# Side-chain edits in a nanobody modelled against a RelE/ParE family toxin

A proline in a loop of the target lay among aromatic side chains of the starting nanobody, in a site that also took in a stretch of sheet, part of a helix and the C-terminal tail. The target was a type II toxin-antitoxin system RelE/ParE family toxin from Micrococcales. All structures and binding outcomes described here came from computation, and none was measured.

Target sequence: MTTNQNWDVQVLPTAAKTMKKLDPQVLRRIRKDINQLRTVEEPWKACKALSGPLAGYWRRRVGDYRLIMYFERNQLVIVLTDVGHRSSIYS

Starting nanobody (VHH) sequence: QVQLQESGGGLVQPGGSLRLSCAASGSTISRNIVGWYRQAPGKQREPVAISLSEGYTNYAEPVKGRFTISRDNAQNKVYLQMNSLKPEDTAVYYCWLFEFKEDEYSWGQGTQVTVSS

Structure prediction before any mutation:
Amino acid sequence: MTTNQNWDVQVLPTAAKTMKKLDPQVLRRIRKDINQLRTVEEPWKACKALSGPLAGYWRRRVGDYRLIMYFERNQLVIVLTDVGHRSSIYS
Amino acid sequence: QVQLQESGGGLVQPGGSLRLSCAASGSTISRNIVGWYRQAPGKQREPVAISLSEGYTNYAEPVKGRFTISRDNAQNKVYLQMNSLKPEDTAVYYCWLFEFKEDEYSWGQGTQVTVSS
Repeated sequence: MTTNQNWDVQVLPTAAKTMKKLDPQVLRRIRKDINQLRTVEEPWKACKALSGPLAGYWRRRVGDYRLIMYFERNQLVIVLTDVGHRSSIYS
Repeated sequence: QVQLQESGGGLVQPGGSLRLSCAASGSTISRNIVGWYRQAPGKQREPVAISLSEGYTNYAEPVKGRFTISRDNAQNKVYLQMNSLKPEDTAVYYCWLFEFKEDEYSWGQGTQVTVSS
């Protein structure tokens, strides 16, 4: 699908705090992925819809990291709510 | 494997307060998403509160302003402070933890809260 979309990205403080702690190379990879996602007309189609308690949120994988987000579709905003690592037992 | 154990439930009069606790083992809450669900007799489980990894909370409309989710990352515990309790808050309350690795939830066994005069 060809698109001229340029979604705005809001990064919630929880996600921003996690991203500030990332290795710079990982952070660049995540930012590149988000910038690519901003150009898609329907970015949720490139993400996994979550079920259960997190219904209404979406997940996108970037290497060992997971981006949790939701979409304000009328305002064309991607809200990045959380960034997690695939392994929660590595401290 | 993740284990969650709730405590703090009981019988309380309308207008009273309770604080639920959820102890986690096998995973840390500090890097995960946690929350509370409840199930009233004969009804489906329903959301109560969500806490994102270090900051944002979201509450179901019936409990906004009355319930507060919080966590103690050092003790690996999640709390639910329930104020101004009503009979319709009577339910089994479950804590849950979402792990990013497989997009999977772990659930506690539940603790009974009964609000009755």

Residues were numbered sequentially along each chain, without an antibody numbering scheme. At each step, a script made one edit to the incumbent, the best design so far, which was replaced only when the edit improved on it.

## CDR3 and the basic patch

The predicted outcome of the first edit, K101R in CDR3, was essentially no change in engagement of the target. Lysine and arginine both lay against target Arg86 and hydrogen-bonded to it backbone to backbone. Arginine also brought positive charge close to that residue, at no evident cost.

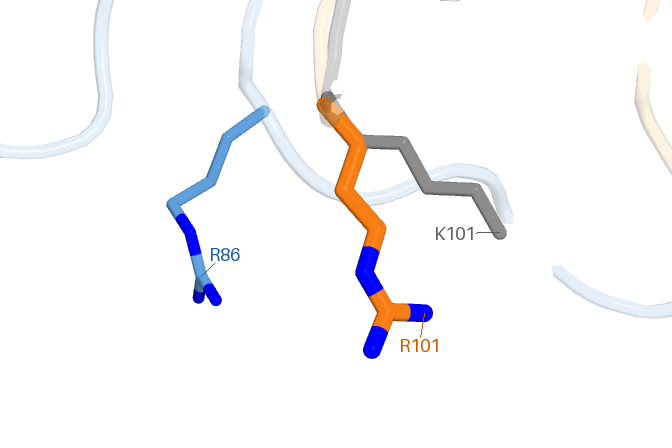
K101R beside target Arg86, with the old side chain in gray, the new one in orange and target residues in blue. In every panel, a dashed line is a polar contact in that particular model; the text counts only contacts that most of the models share.

D103I, also in CDR3, was unfavorable for predicted binding. The aspartate had formed salt bridges with target Lys48 and Arg59 and touched Leu50. Isoleucine rested against target Arg59 and Arg66, while binder Phe100 gained contact with target Asp82. These nonpolar contacts apparently could not replace the charge pairing.

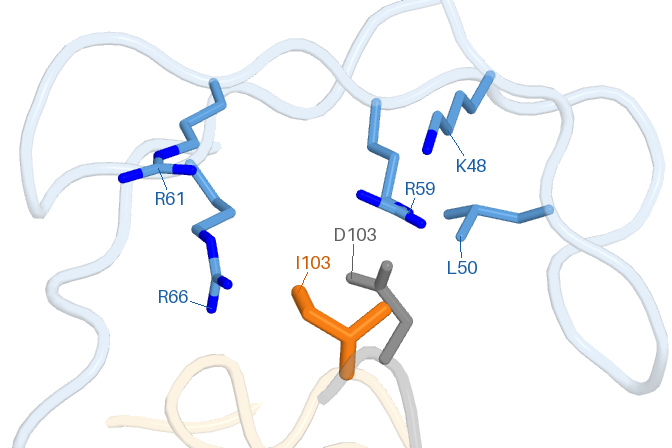
D103I with target Lys48, Leu50, Arg59, Arg61 and Arg66.

When K101D was tried, binding held steady in the model. Aspartate kept the backbone hydrogen bond and the packing with target Arg86, and added a salt bridge to it. Charge reversal thus mattered little, perhaps because the backbone supplied the useful interaction.

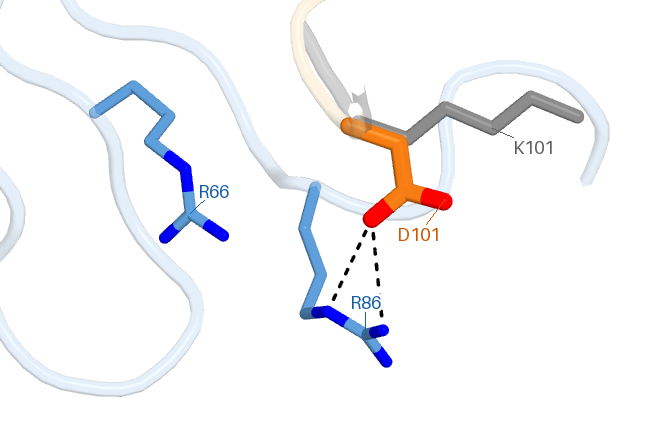
K101D with target Arg66 and Arg86.

## CDR2 along the helix and sheet

Y56N left the binder predicted to hold the target about as tightly as before. Asparagine preserved the backbone hydrogen bond to target Thr14 but gave up the ring's contact with Leu12, and binder Lys101 stopped packing against target Arg86. Neither lost contact seemed essential.

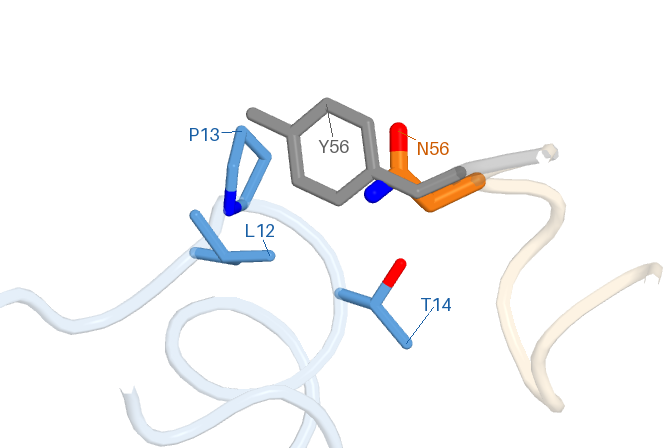
Y56N with target Leu12, Pro13 and Thr14.

The effect of S53R was to leave modelled binding much as it was. Arginine kept the backbone hydrogen bond to target Asp82, replaced serine's side-chain hydrogen bond with a salt bridge and bonded to the backbone of Val83. Elsewhere, binder Arg31 reached target Ser88 and Tyr90, binder Tyr56 settled against Thr14, and binder Lys101 lost its packing on Arg86. The contacts did not explain why these additions brought no benefit.

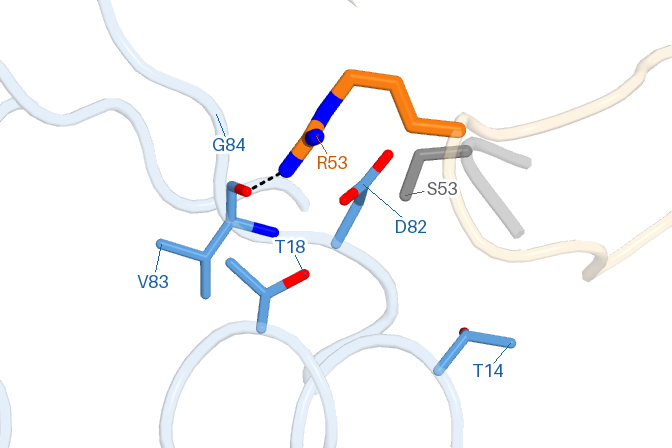
S53R with target Thr14, Thr18, Asp82, Val83 and Gly84.

For I50N, the computed outcome was no appreciable change in engagement. Isoleucine had rested on target Leu54, whereas asparagine found no stable partner. Binder Ile33, Phe98 and Tyr105 also covered that leucine in the incumbent, which may have made this contact dispensable.

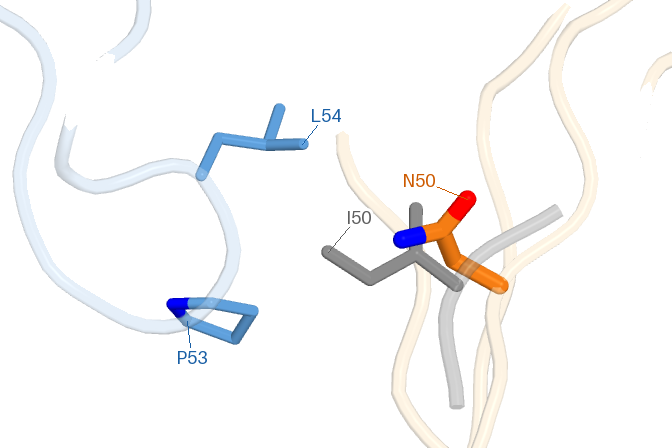
I50N with target Pro53 and Leu54.

Y56L had no clear effect on predicted binding. Leucine retained the contact with target Leu12, but the backbone hydrogen bond to Thr14 disappeared, as did the salt bridge from binder Glu54 to target Lys17. Together with Y56N, this suggested a tolerant position. The starting design remained the incumbent.

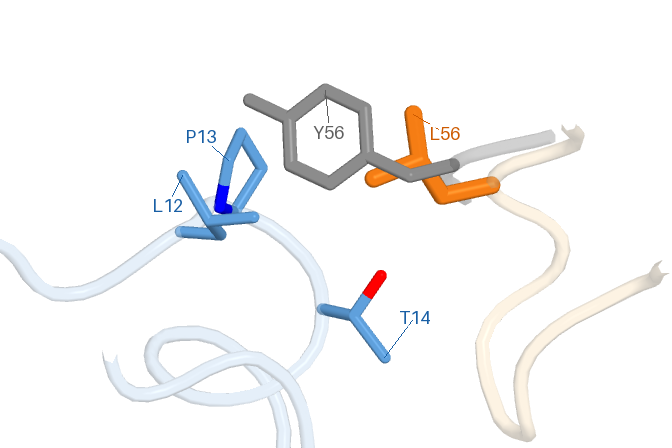
Y56L with target Leu12, Pro13 and Thr14.

## The proline loop and the helix edge

With Y105R in CDR3, binding dropped sharply in the model. The tyrosine had lain across target Gly52, Pro53 and Leu54 and hydrogen-bonded to the backbone of Ser51 and Leu54. The arginine variant could not be placed reliably on the target. A flexible, charged side chain was probably a poor substitute for a flat ring that both covered the loop and bonded to it.

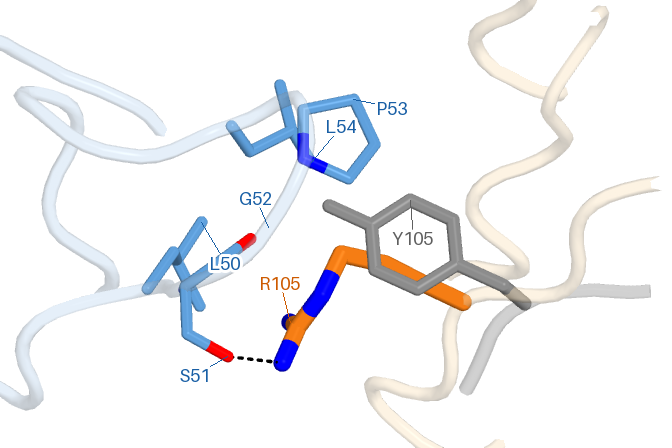
Y105R with target Leu50, Ser51, Gly52, Pro53 and Leu54.

E54T in CDR2 made the binder grip the target more tightly, according to the prediction, and became the incumbent. Glutamate's salt bridge to target Lys17 was lost. Threonine instead nestled against target Thr14, Ala15 and Asp82, with hydrogen bonds to Thr14 and the backbone of Thr81, while binder Asp103 lost contact with target Leu50. A shorter, uncharged residue plausibly fitted better between the helix and the acidic Asp82.

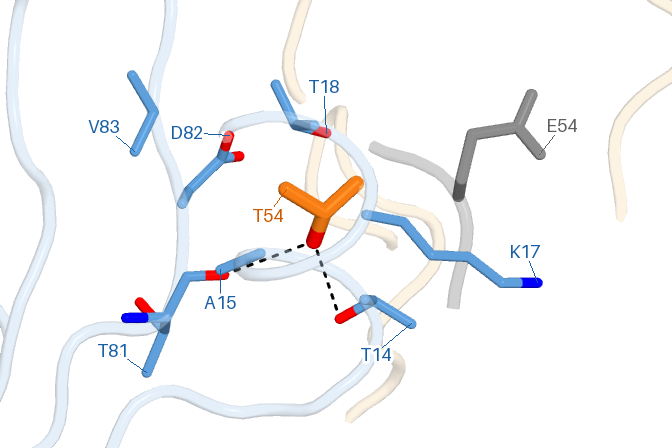
E54T with target Thr14, Ala15, Lys17, Thr18, Thr81, Asp82 and Val83.

The effect of F98T in CDR3 was a large reduction in predicted binding. Phenylalanine had bridged target Leu50 and Leu54, and with threonine no dependable binding arrangement emerged. The small polar side chain probably could not fill the space against these leucines.

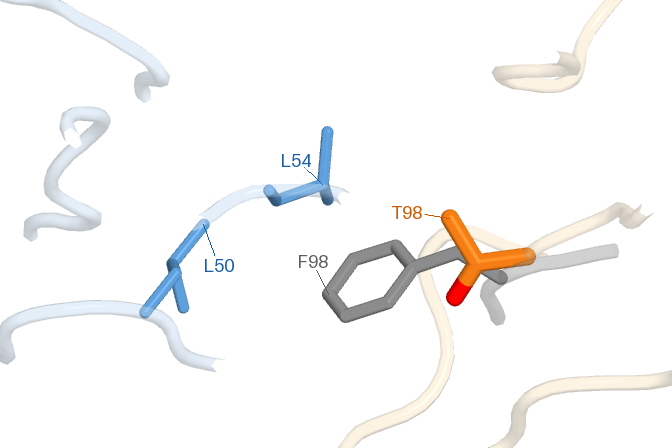
F98T with target Leu50 and Leu54.

## CDR3 among the arginines

The computed outcome of K101L was a large loss of engagement. In this incumbent, the lysine merely sat near the like charge of target Arg86. Leucine packed against target Arg66 and Arg86, and binder Phe98 lost contact with target Leu50. The earlier tolerance of arginine and aspartate suggested a need for polarity, although the contacts did not account for the size of the loss.

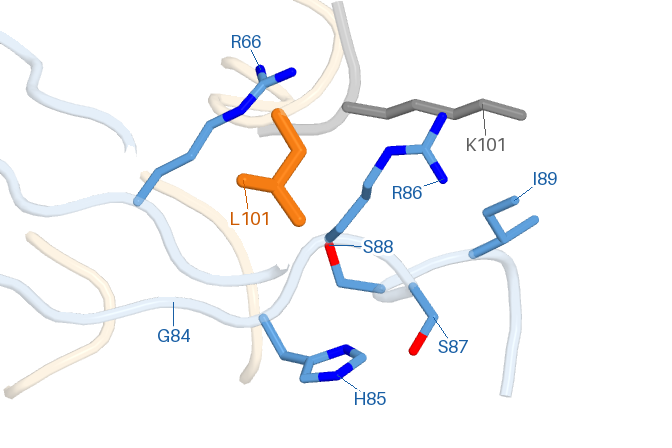
K101L with target Arg66 and the segment from Gly84 to Ile89.

F100D was unfavorable for modelled binding. The ring had packed against target Arg66, Ile68 and Gly84. Aspartate formed salt bridges with target Arg59, Arg61 and Arg86, bonded to Arg61 through its backbone and still touched Arg66. Binder Arg31 and Ser53 now bonded to target Arg66, binder Ile33 reached Ile68, and binder Phe98 left Leu50. This rearrangement suggested that the ring had helped seat the nanobody in a way that charge pairing could not.

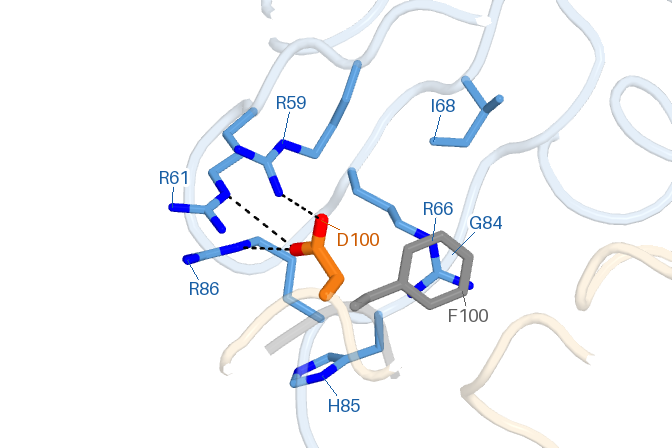
F100D with target Arg59, Arg61, Arg66, Ile68, Gly84, His85 and Arg86.

## The CDR2 turn at target Asp82

When T54V was tried, predicted binding held steady. Valine, similar in shape to threonine, kept the packing against target Thr14, Ala15 and Asp82 and added Thr18, but made no hydrogen bonds. Threonine's hydroxyl was therefore unlikely to have caused the earlier gain.

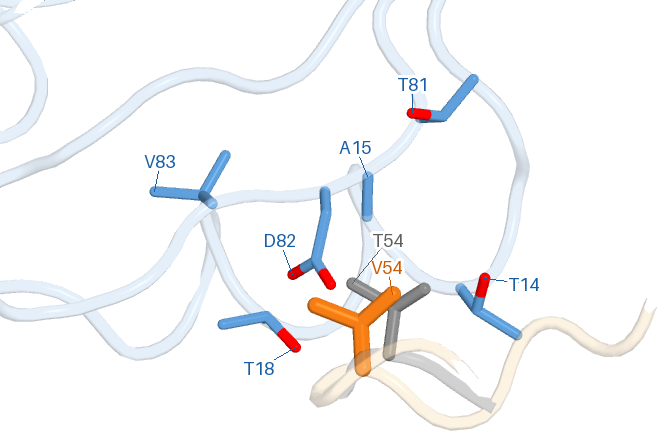
T54V with target Thr14, Ala15, Thr18, Thr81, Asp82 and Val83.

T54G was predicted to make the binder hold the target more tightly, and it became the incumbent. All of threonine's side-chain contacts gave way to a hydrogen bond from the glycine backbone to target Asp82. The progression from glutamate through threonine or valine to glycine suggested that a smaller residue let the turn approach the strand more comfortably. Glycine's backbone freedom may also have helped.

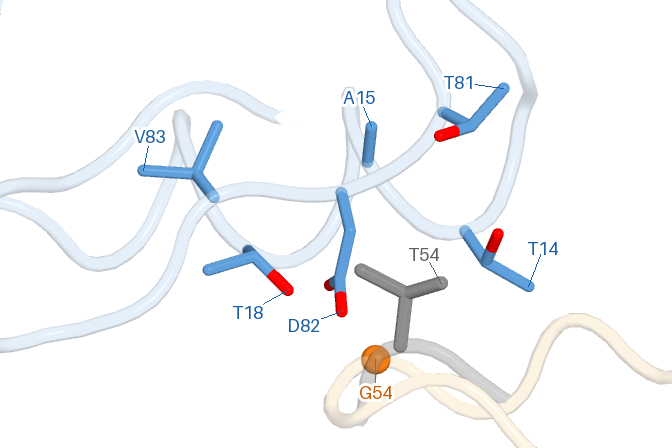
T54G with target Thr14, Ala15, Thr18, Thr81, Asp82 and Val83.

## The flanks of CDR2 and CDR3

K101R, repeated on the glycine-containing incumbent, again left computed binding about the same. Both residues made the backbone hydrogen bond to target Arg86 and carried positive charge near it. Arginine's added packing against Arg86 brought no evident advantage.

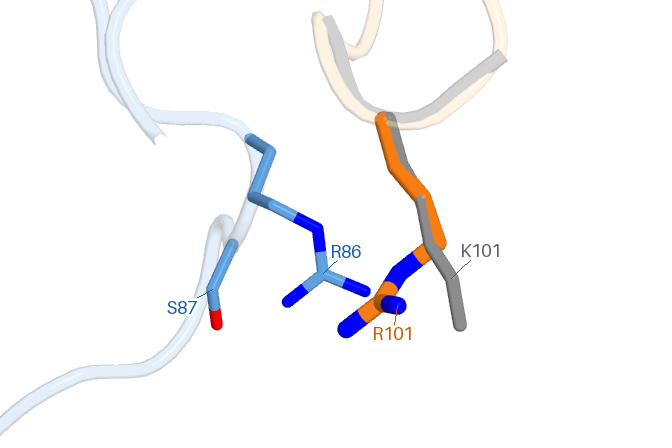
K101R with target Arg86 and Ser87.

The predicted outcome of N58L in CDR2 was a loss of engagement. Asparagine and leucine alike only grazed target Tyr57, so the direct contact explained little. However, binder Leu52 and Gly54 both lost their contacts with target Asp82, binder Ile33 moved against it, and binder Lys101 drew away from target Arg86. The edit may have acted indirectly, by shifting CDR2.

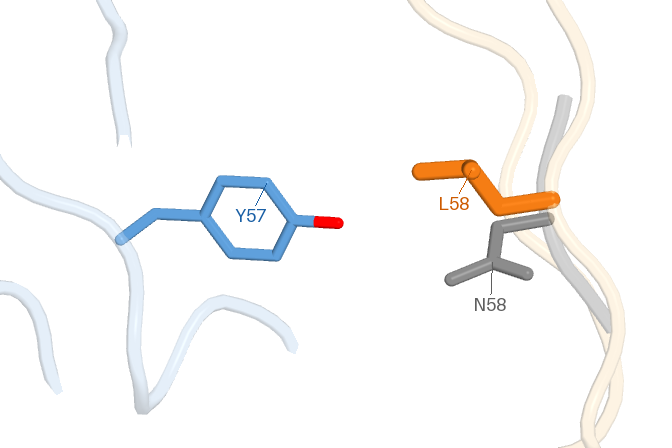
N58L beside target Tyr57.

D103E had no appreciable effect on modelled binding. Glutamate kept the salt bridges to target Lys48 and Arg59 and extended them to Arg61 and Arg66. It gave up aspartate's packing against Lys48 and Leu50, while binder Phe98 left Leu50 and binder Lys101 moved away from Arg86. Set beside D103I, this suggested that negative charge mattered more than length.

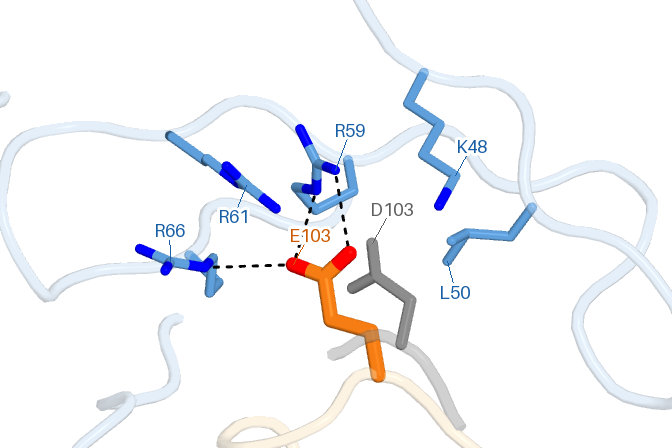
D103E with target Lys48, Leu50, Arg59, Arg61 and Arg66.

With L52F in CDR2, binding rose in the model, and the edit was retained. Leucine had touched target Thr81 and Asp82. Phenylalanine kept Asp82 and exchanged Thr81 for Leu54, Tyr57 and Ile68, while binder Tyr56 gained packing against target Thr81 and a backbone hydrogen bond to Thr14. The larger ring probably filled a hydrophobic space between the proline loop and the sheet.

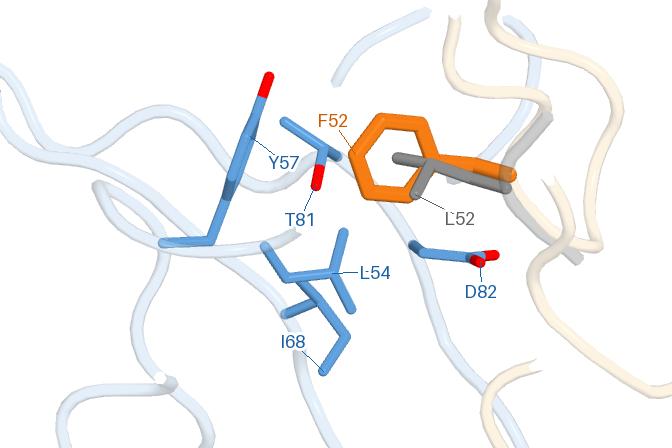
L52F with target Leu54, Tyr57, Ile68, Thr81 and Asp82.

## The design and its site

The best design overall carried L52F and E54G, the latter reached by way of threonine. Its predicted binding was far better than that of the starting nanobody, and its interface was modelled with confidence.

Final sequence: QVQLQESGGGLVQPGGSLRLSCAASGSTISRNIVGWYRQAPGKQREPVAISFSGGYTNYAEPVKGRFTISRDNAQNKVYLQMNSLKPEDTAVYYCWLFEFKEDEYSWGQGTQVTVSS

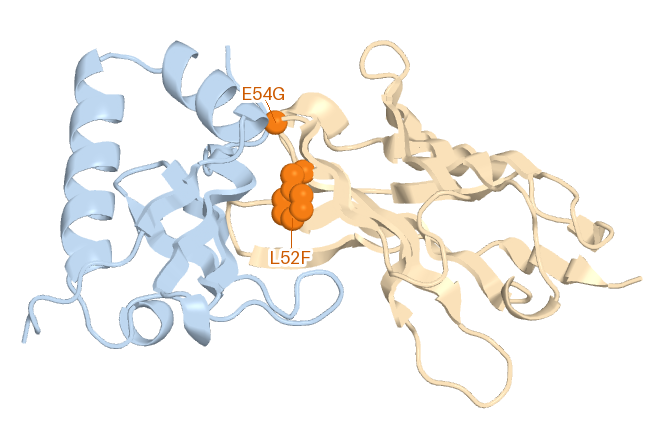
The final complex, with the target in pale blue, the binder in pale orange and side chains that differ from the start as orange spheres.

The predictions favored aromatic cover of the target's hydrophobic surface. Binder Tyr105 lay on the Pro53 loop, Phe98 on Leu50 and Leu54, Phe100 on Arg66, Ile68 and Gly84, and Phe52 on Leu54, Tyr57 and Ile68. Binder Tyr37, Trp96 and Trp107 also surrounded the proline but were never varied. Around this core, the predictions favored an acidic residue at binder position 103, facing target Lys48 and Arg59, and glycine at position 54, with its backbone bonded to target Asp82. Binder position 101 accepted either charge, and positions 50, 53 and 56 tolerated the substitutions tried.

The models disfavored polar or charged replacements for the rings at binder positions 98, 100 and 105, and branched nonpolar residues at 58, 101 and 103. Additional salt bridges never improved predicted binding, whereas the gains came with less bulk at the CDR2 turn and a larger ring against the hydrophobic patch.